Mutation trials on an antibody Fv against a Chloroflexota aspartic protease family protein

The target is a retroviral-like aspartic protease family protein from Chloroflexota, possibly a single domain of it: MTIFRFGPASGGEPSPIVSIDLTDEISHSTLSNLTALVDTGADGTLIPLNILQEAGFRPSRQRRRFYTAREDQSPEIVIGYSVLLRIGHFELHDVDIYASRSISEIILGRDVLNRLTFTYDGPQSILEILDAG

The starting Fv, with heavy (HC) and light (LC) chains each numbered sequentially: VH: DVQLQESGPSLVKPSQTLSLTCSVTGDSITDDDWSWIRKFPGNRLEYMGYVDFNGKANYNPSLKSRISITRDTSKNQYYLDLNSVTTEDTATYYCANRRLDYWGQGTLVTVSA VL: DIVLTQSPATLSVTPGNSVSLSCRASQSVKSYLHWYQQKSHESPRLLIKFASSRVSGIPSRFSGSGSGTDFTLSINSVETEDFGMYFCQQSLNNPFTFGGGTKLEIK

Backbone model:
């Protein structure tokens, strides 16, 4: 069982934030204890590019268009990375995470969330991961 | 979408260099790592090495003194050179990407006098 | 080098029956173990990656399990198109290595 407390948000409601580890499926380089926002409104899982630049991760062939909140701008072409994602004691192989210059936090989207069973407990301000797969 | 095709001689004499070409279509060779694998008579498979997206090669240590894997990004091709071959190098040679999810059709190379 | 030992070497089965193929590693490969099918005169075809992840387009009768040193490929209700060679392969350590294969043949 893995339980995560919501984080405080200035001017907004507490947010479901989790801790994850990422391991590059090709080089086996690892980033540990990363903070990610759980976002059921996001199709894909995104990471700030600067985090990956220091870590020796290898780009995959996957590419994606990422549209910012300003729809009058050209989309960013974001590069995919094939990773092992660990959350608590659960491991998810072959996750495509996309590096973006346009974000400042890791966004855990439905590509990952749809592989988890979890509860969102608003009154207790916790998210609990029950199962993976 | 991604297709790989081996080409080169089917017969090589001992002590010569075995040279093969892999032509890649449907993807740029700068977007992946590209490998050579061989299958000996008797169904034994051997991973020979790869060239990475920066053009740096990584070789099976058992072949390191004899093997060279290079690429030409303008032709979208990569190459195997295996020096000083013997009859023990007779095998079907495959090109593939590093993760081995795309394979060429394979080409049989026989080494004999 | 990590040695992968596949057993049995040959497995005879009547279509419709289920089978399991074994791959054992000489040291832990964690979940970096992959399964391939190779039919006569064809290139290897990736079936299962990372021990248990079925590749898109592979029939659901194929499944993989295990971690560390002991791995299994299962085929439920074998079909005539499934006959051929099956190889395991590890990608944790250089050089990558393959098992010696299991021949699946009609009984």
């Amino acid at each position: 069982m893995t339980i995560f407390r919501f984080g405080p948000a200035s001017g907004g409601e507490p947010s479901p934030i989790v801790s994850i580890d990422l391991t590059d499926e090709i080089s086996h380089s690892t980033l540990s204890n990363l903070t990610a926002l759980v976002d059921t409104g996001a199709d894909g899982t995104l990471i700030p590019l600067n985090i990956l630049q220091e870590a020796g991760f290898r780009p995959s062939r996957q590419r994606r268009r990422f549209y910012t909140a300003r729809e009058d701008q050209s989309p960013e072409i974001v590069i995919g990375y094939s990773v092992l994602l660990r959350i608590g004691h659960f491991e998810l192989h072959d996750v495509d995470i996309y590096a973006s210059r346009s974000i400042s936090e890791i966004i855990l989207g439905r590509d990952v969330l749809n592989r988890l069973t979890f509860t969102y407990d608003g009154p207790q301000s916790i998210l609990e991961i029950l199962d993976a797969g | 979408d991604v297709q790989l095709q081996e080409s080169g001689p089917s017969l090589v004499k001992p002590s010569q260099t075995l040279s093969l070409t892999c032509s890649v279509t449907g993807d740029s060779i700068t977007d992946d790592d590209w490998s050579w694998i061989r299958k000996f008579p008797g169904n034994r498979l051997e991973y020979m090495g790869y060239v990475d997206f920066n053009g740096k090669a990584n070789y099976n240590p058992s072949l390191k003194s004899r093997i060279s894997i290079t690429r030409d990004t303008s032709k979208n091709q990569y190459y195997l050179d295996l020096n000083s071959v013997t009859t023990e190098d007779t095998a079907t040679y495959y090109c593939a990407n590093r993760r081995l999810d795309y394979w060429g059709q394979g080409t049989l190379v026989t080494v004999s006098a | 080098d990590i040695v992968l030992t596949q057993s049995p070497a040959t497995l005879s089965v009547t279509p419709g029956n289920s089978v399991s193929l074994s791959c054992r590693a000489s040291q832990s490969v964690k979940s970096y173990l992959h399964w391939y099918q190779q039919k006569s005169h064809e290139s290897p075809r990736l079936l299962i990656k990372f021990a248990s992840s079925r590749v898109s387009g592979i029939p659901s009768r194929f499944s993989g399990s295990g971690s560390g040193t002991d791995f299994t490929l299962s085929i439920n209700s074998v079909e005539t198109e499934d006959f051929g060679m099956y190889f395991c392969q590890q990608s944790l350590n250089n050089p990558f290595t393959f098992g010696g294969g299991t021949k699946l043949e009609i009984k």

All structures and effects described here are computed predictions, not measurements.

Trial 1 combines HC p.Asp33Glu in CDR-H1 with LC p.Ser91Tyr in CDR-L3. HC Asp33 forms a salt bridge with target Arg58, and the LC Ser91 backbone hydrogen-bonds to target His28. Predicted affinity falls sharply, and the starting design stays. No reliable pose emerges; either larger side chain might crowd the interface.

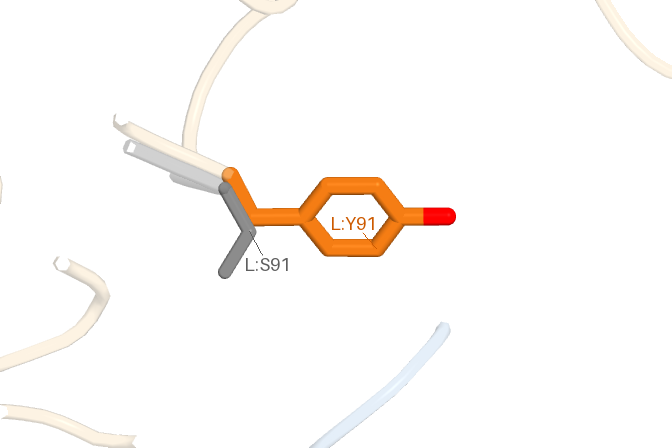
LC p.Ser91Tyr, with no target residue near enough to draw; close-ups show old side chains gray, new ones orange and target residues blue. These views use one predicted model apiece and draw its polar contacts as dashes; the text follows the consensus of the predictions, so the two can differ.

Trial 2 makes HC p.Asp31Asn in CDR-H1 and HC p.Phe53Asp in CDR-H2, replacing a salt bridge to target Arg63 and packing against target Arg58 and Pro59. The variant is predicted to bind more tightly and becomes the best design so far. HC Asp53 pairs with Arg58, while HC Asn31 only grazes the target. Nearby, HC Arg99 trades target Ser82 and Asp94 for the Arg58 backbone, and HC Asp32 loses its salt bridge to target Arg61. A second carboxylate at Arg58 plausibly helps, though neither mutation is tested alone.

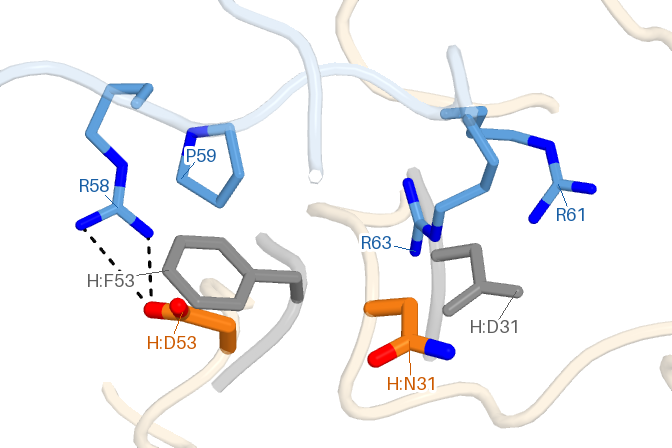
HC p.Asp31Asn and p.Phe53Asp with target Arg58, Pro59, Arg61 and Arg63.

Trial 3 pairs HC p.Asp53Ser, at the new Arg58 salt bridge, with LC p.Ser53Thr, at a CDR-L2 residue that brushes target Asp94. This is expected to be a weaker binder and is dropped. The pose shifts, HC Ser53 offers Arg58 only a hydrogen bond, and LC Thr53 makes no lasting contact. Losing the charge pair is a likely cause.

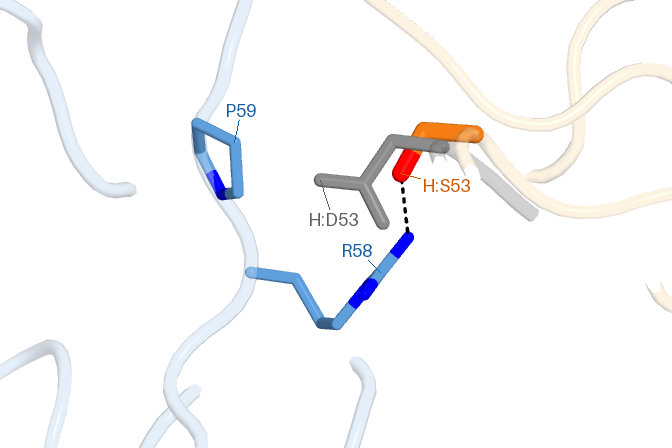
HC p.Asp53Ser with target Arg58 and Pro59.

Trial 4 tries HC p.Asp53Phe with LC p.Tyr32Leu. The aspartate pairs with target Arg58; the CDR-L1 tyrosine hydrogen-bonds to target Glu25 and packs against it, His28 and His93. Predicted affinity falls steeply, without a dependable pose, and both are discarded. The starting design accommodated HC Phe53, so suspicion rests more on the leucine, which lacks tyrosine's ring and hydroxyl.

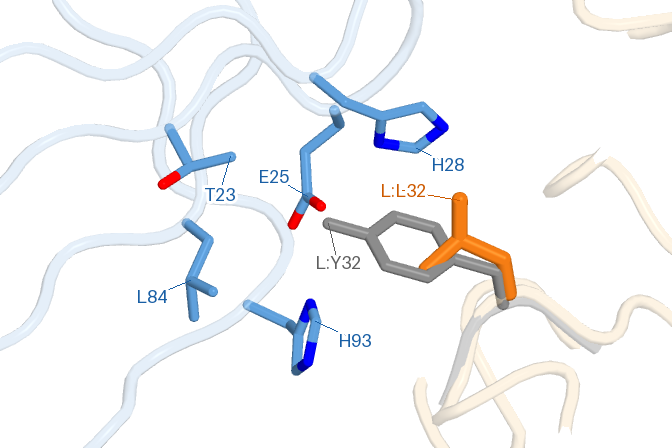
LC p.Tyr32Leu, overlaid on the earlier pose, with target Glu25, His28 and His93.

Trial 5 introduces LC p.Ser31Arg in CDR-L1 and LC p.Ser53Arg. The first serine rests against target His93, and the second just reaches target Asp94. Predicted affinity rises, and both mutations carry forward. Both arginines pack on His93, and LC Arg53 also forms a salt bridge with Asp94. That long, positive side chain probably suits this loop, despite lying near Arg115 in a target helix.

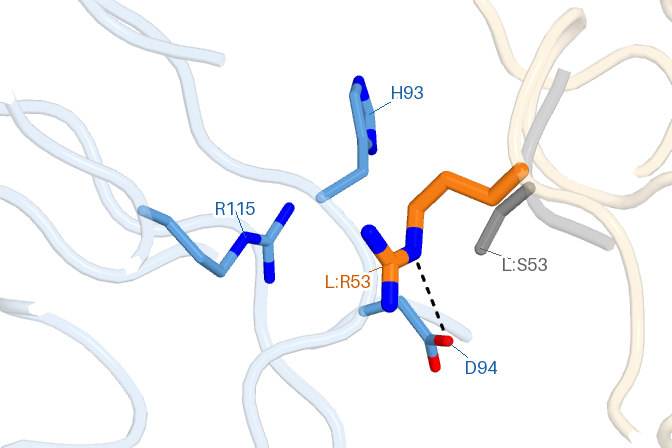
LC p.Ser53Arg with target His93, Asp94 and Arg115.

Trial 6 couples HC p.Asp53Gln with LC p.Tyr32Leu, again changing a partner of target Arg58 and the ring against target Glu25, His28 and His93. The result is expected to be a much weaker binder and is set aside. No credible pose is found. Both leucine variants fare alike, suggesting that the tyrosine matters, but both also remove the HC Asp53 charge.

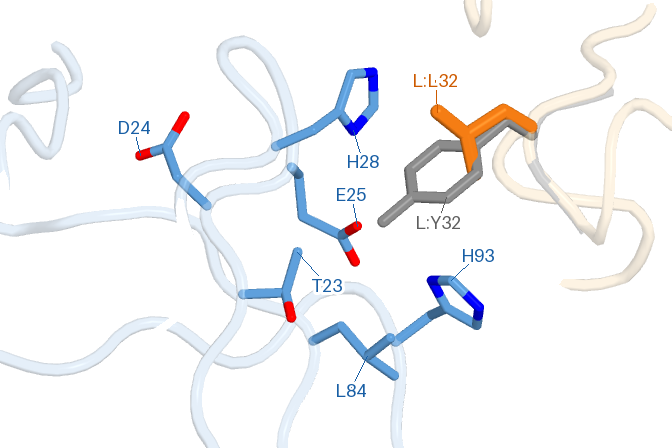
LC p.Tyr32Leu, superimposed on the earlier pose, with target Asp24, Glu25, His28 and His93.

Trial 7 changes CDR-H3 through HC p.Arg99Tyr and HC p.Tyr102Thr. The arginine packs on target Ile26, and the tyrosine lightly touches target Arg61. The variant is predicted to bind far more weakly and is not kept. Its placement is too uncertain to read contacts from, although a rigid ring may fit poorly where flexible arginine lay.

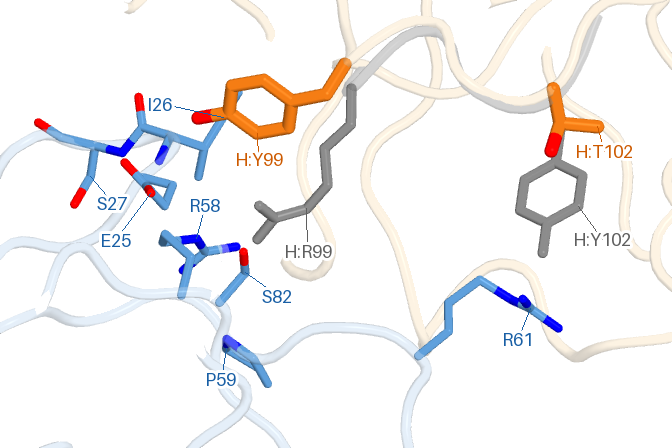
HC p.Arg99Tyr and p.Tyr102Thr, overlaid on the earlier pose, with target Ile26, Arg58, Pro59 and Arg61.

Trial 8 makes HC p.Asp27Glu and HC p.Asn31Asp in CDR-H1. HC Asp27 packs and pairs with target Arg61, while HC Asn31 now hydrogen-bonds to target Arg63. Predicted affinity is essentially unchanged, so the best design so far stands. HC Glu27 keeps the packing but loses the salt bridge, and HC Asp31 gains one with Arg63. The two changes may cancel.

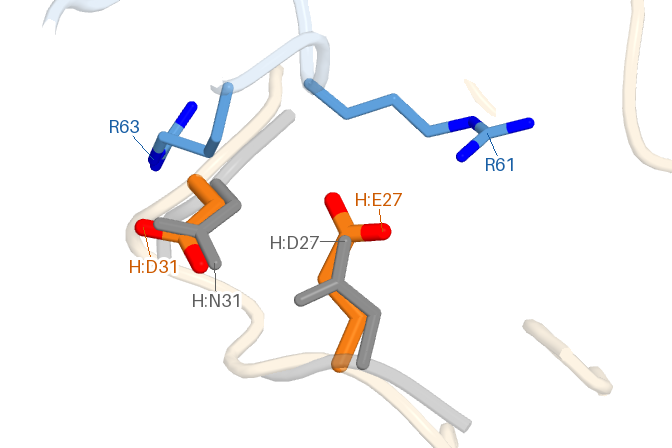
HC p.Asp27Glu and p.Asn31Asp with target Arg61 and Arg63.

Trial 9 brings in LC p.Phe50Trp and LC p.Leu92Tyr. The CDR-L2 phenylalanine lies against target Glu25, His93 and Asp94, and the CDR-L3 leucine hydrogen-bonds to target His28 through its backbone. Predicted affinity falls a long way, and neither is retained. The model cannot settle on a pose; perhaps one or both bulkier residues lack room.

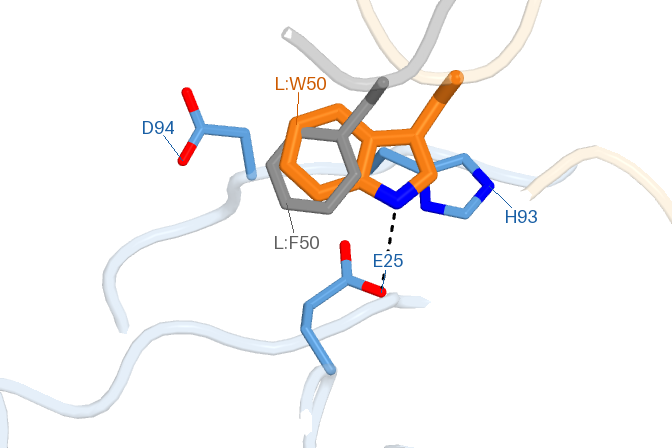
LC p.Phe50Trp with target Glu25, His93 and Asp94.

Trial 10 combines HC p.Asp52Thr in CDR-H2 with LC p.Pro95Asn in CDR-L3. The aspartate skims target Arg58, and the proline has no consistent target contact. This is expected to be a stronger binder and becomes the best design so far. The new residues' own contacts are no different and do not explain the gain. Elsewhere, HC Arg98 and HC Arg99 gain hydrogen bonds to the backbones of target Ile26 and Pro59, respectively, while LC Arg53 leaves target His93. The effect may be indirect, through loop positioning.

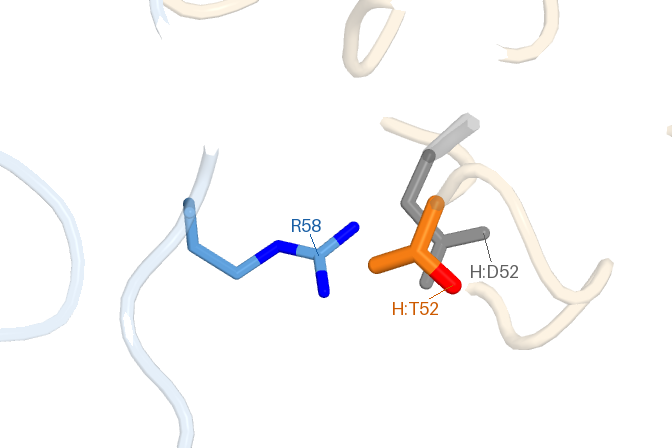
HC p.Asp52Thr with target Arg58.

Trial 11 tests HC p.Asp32Arg with LC p.Leu92Ala. The CDR-H1 aspartate packs on target Arg61, with its salt bridge present again, and the leucine's backbone bonds to target His28. The variant is predicted to bind much more weakly and is dropped. LC Ala92 preserves its bond. HC Arg32 hydrogen-bonds to the backbone of target Ser60 and Arg61 but sits near target Arg63, and HC Asp27 also loses its Arg61 salt bridge. Reversing a charge beside these arginines is the likelier cause.

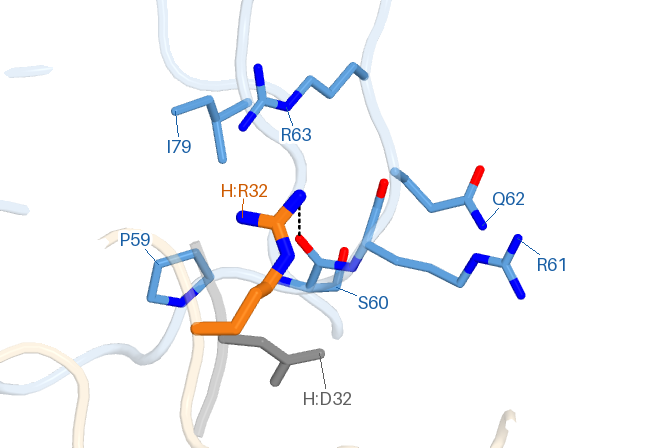
HC p.Asp32Arg with target Ser60, Arg61 and Arg63.

Trial 12 makes HC p.Thr52Asn and HC p.Arg98Pro. The threonine grazes target Arg58; the CDR-H3 arginine, also near Arg58, packs on target Ile26 and bonds to its backbone. Predicted affinity falls markedly, and the pair is discarded. HC Asn52 still grazes Arg58, but HC Pro98 scarcely reaches Ile26, and the salt bridge from HC Asp32 to target Arg61 disappears. Proline cannot donate a hydrogen bond and may distort the loop.

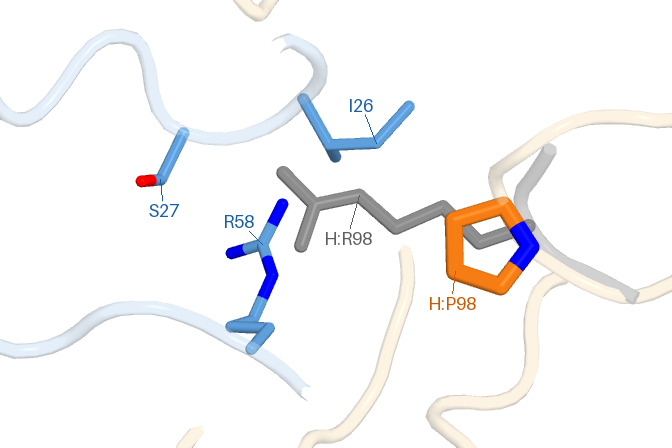
HC p.Arg98Pro with target Ile26, Ser27 and Arg58.

Trial 13 applies HC p.Asp33Asn and LC p.Arg53Thr to residues that form salt bridges with target Arg58 and Asp94, respectively. A far weaker binder is expected, so the best design so far remains. There is no trustworthy pose. Removing two charge pairs probably accounts for this, though their shares cannot be separated.

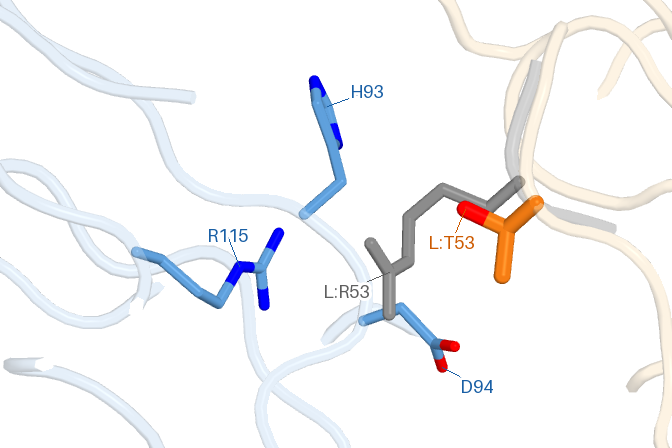
LC p.Arg53Thr with target His93, Asp94 and Arg115.

Trial 14 makes LC p.Ser91Thr and LC p.Leu92Pro, where both original residues use their backbones to hydrogen-bond to target His28. The variant is predicted to bind far more weakly and is not adopted. LC Pro92 keeps its bond, but LC Thr91 makes only glancing contact. Branching at one position or rigidity at the other may disturb CDR-L3.

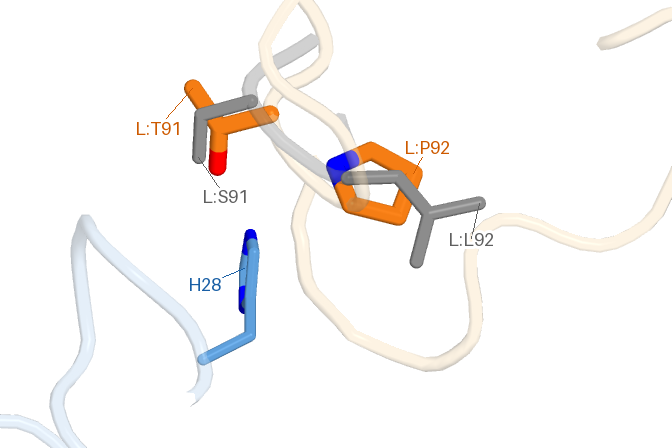
LC p.Ser91Thr and p.Leu92Pro with target His28.

The overall best is the trial 10 design, predicted to bind far more tightly than the start, with a confidently modelled interface. It carries HC p.Asp31Asn, p.Asp52Thr and p.Phe53Asp, and LC p.Ser31Arg, p.Ser53Arg and p.Pro95Asn.

Its sequence is: VH: DVQLQESGPSLVKPSQTLSLTCSVTGDSITNDDWSWIRKFPGNRLEYMGYVTDNGKANYNPSLKSRISITRDTSKNQYYLDLNSVTTEDTATYYCANRRLDYWGQGTLVTVSA VL: DIVLTQSPATLSVTPGNSVSLSCRASQSVKRYLHWYQQKSHESPRLLIKFASRRVSGIPSRFSGSGSGTDFTLSINSVETEDFGMYFCQQSLNNNFTFGGGTKLEIK

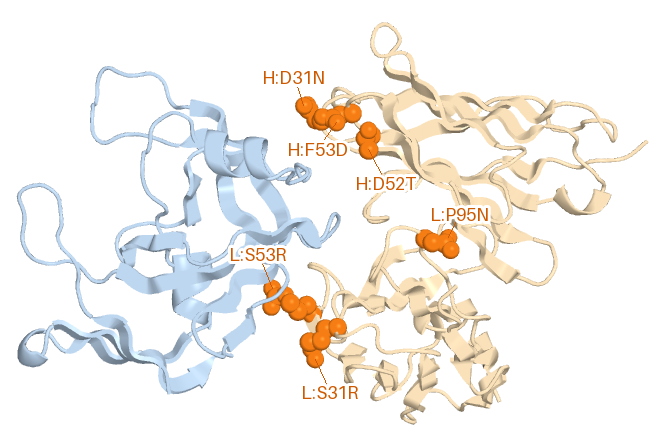
The final complex, with the target pale blue, the binder pale orange and side chains that differ from the start as orange spheres.

The predictions favor short acidic side chains facing the target's basic loop: HC Asp33 and Asp53 at target Arg58, and HC Asp27 and Asp32 at target Arg61. They favor HC Arg98 and Arg99 for packing on target Ile26 and bonding to the target's backbone. On the light chain, they favor LC Tyr32 and Phe50 against target Glu25 and His93, LC Arg31 on His93, positive LC Lys49 and Arg53 at target Asp94, and a small LC Ser91 that bonds, along with LC Leu92, through its backbone to target His28. Since mutations come in pairs, individual preferences remain inferences. The predictions argue against positive charge at HC 32, neutralizing the partners of target Arg58 and Asp94, replacing LC Tyr32 with leucine, adding bulk at LC 50, 91 or 92, and placing proline at HC 98 or LC 92.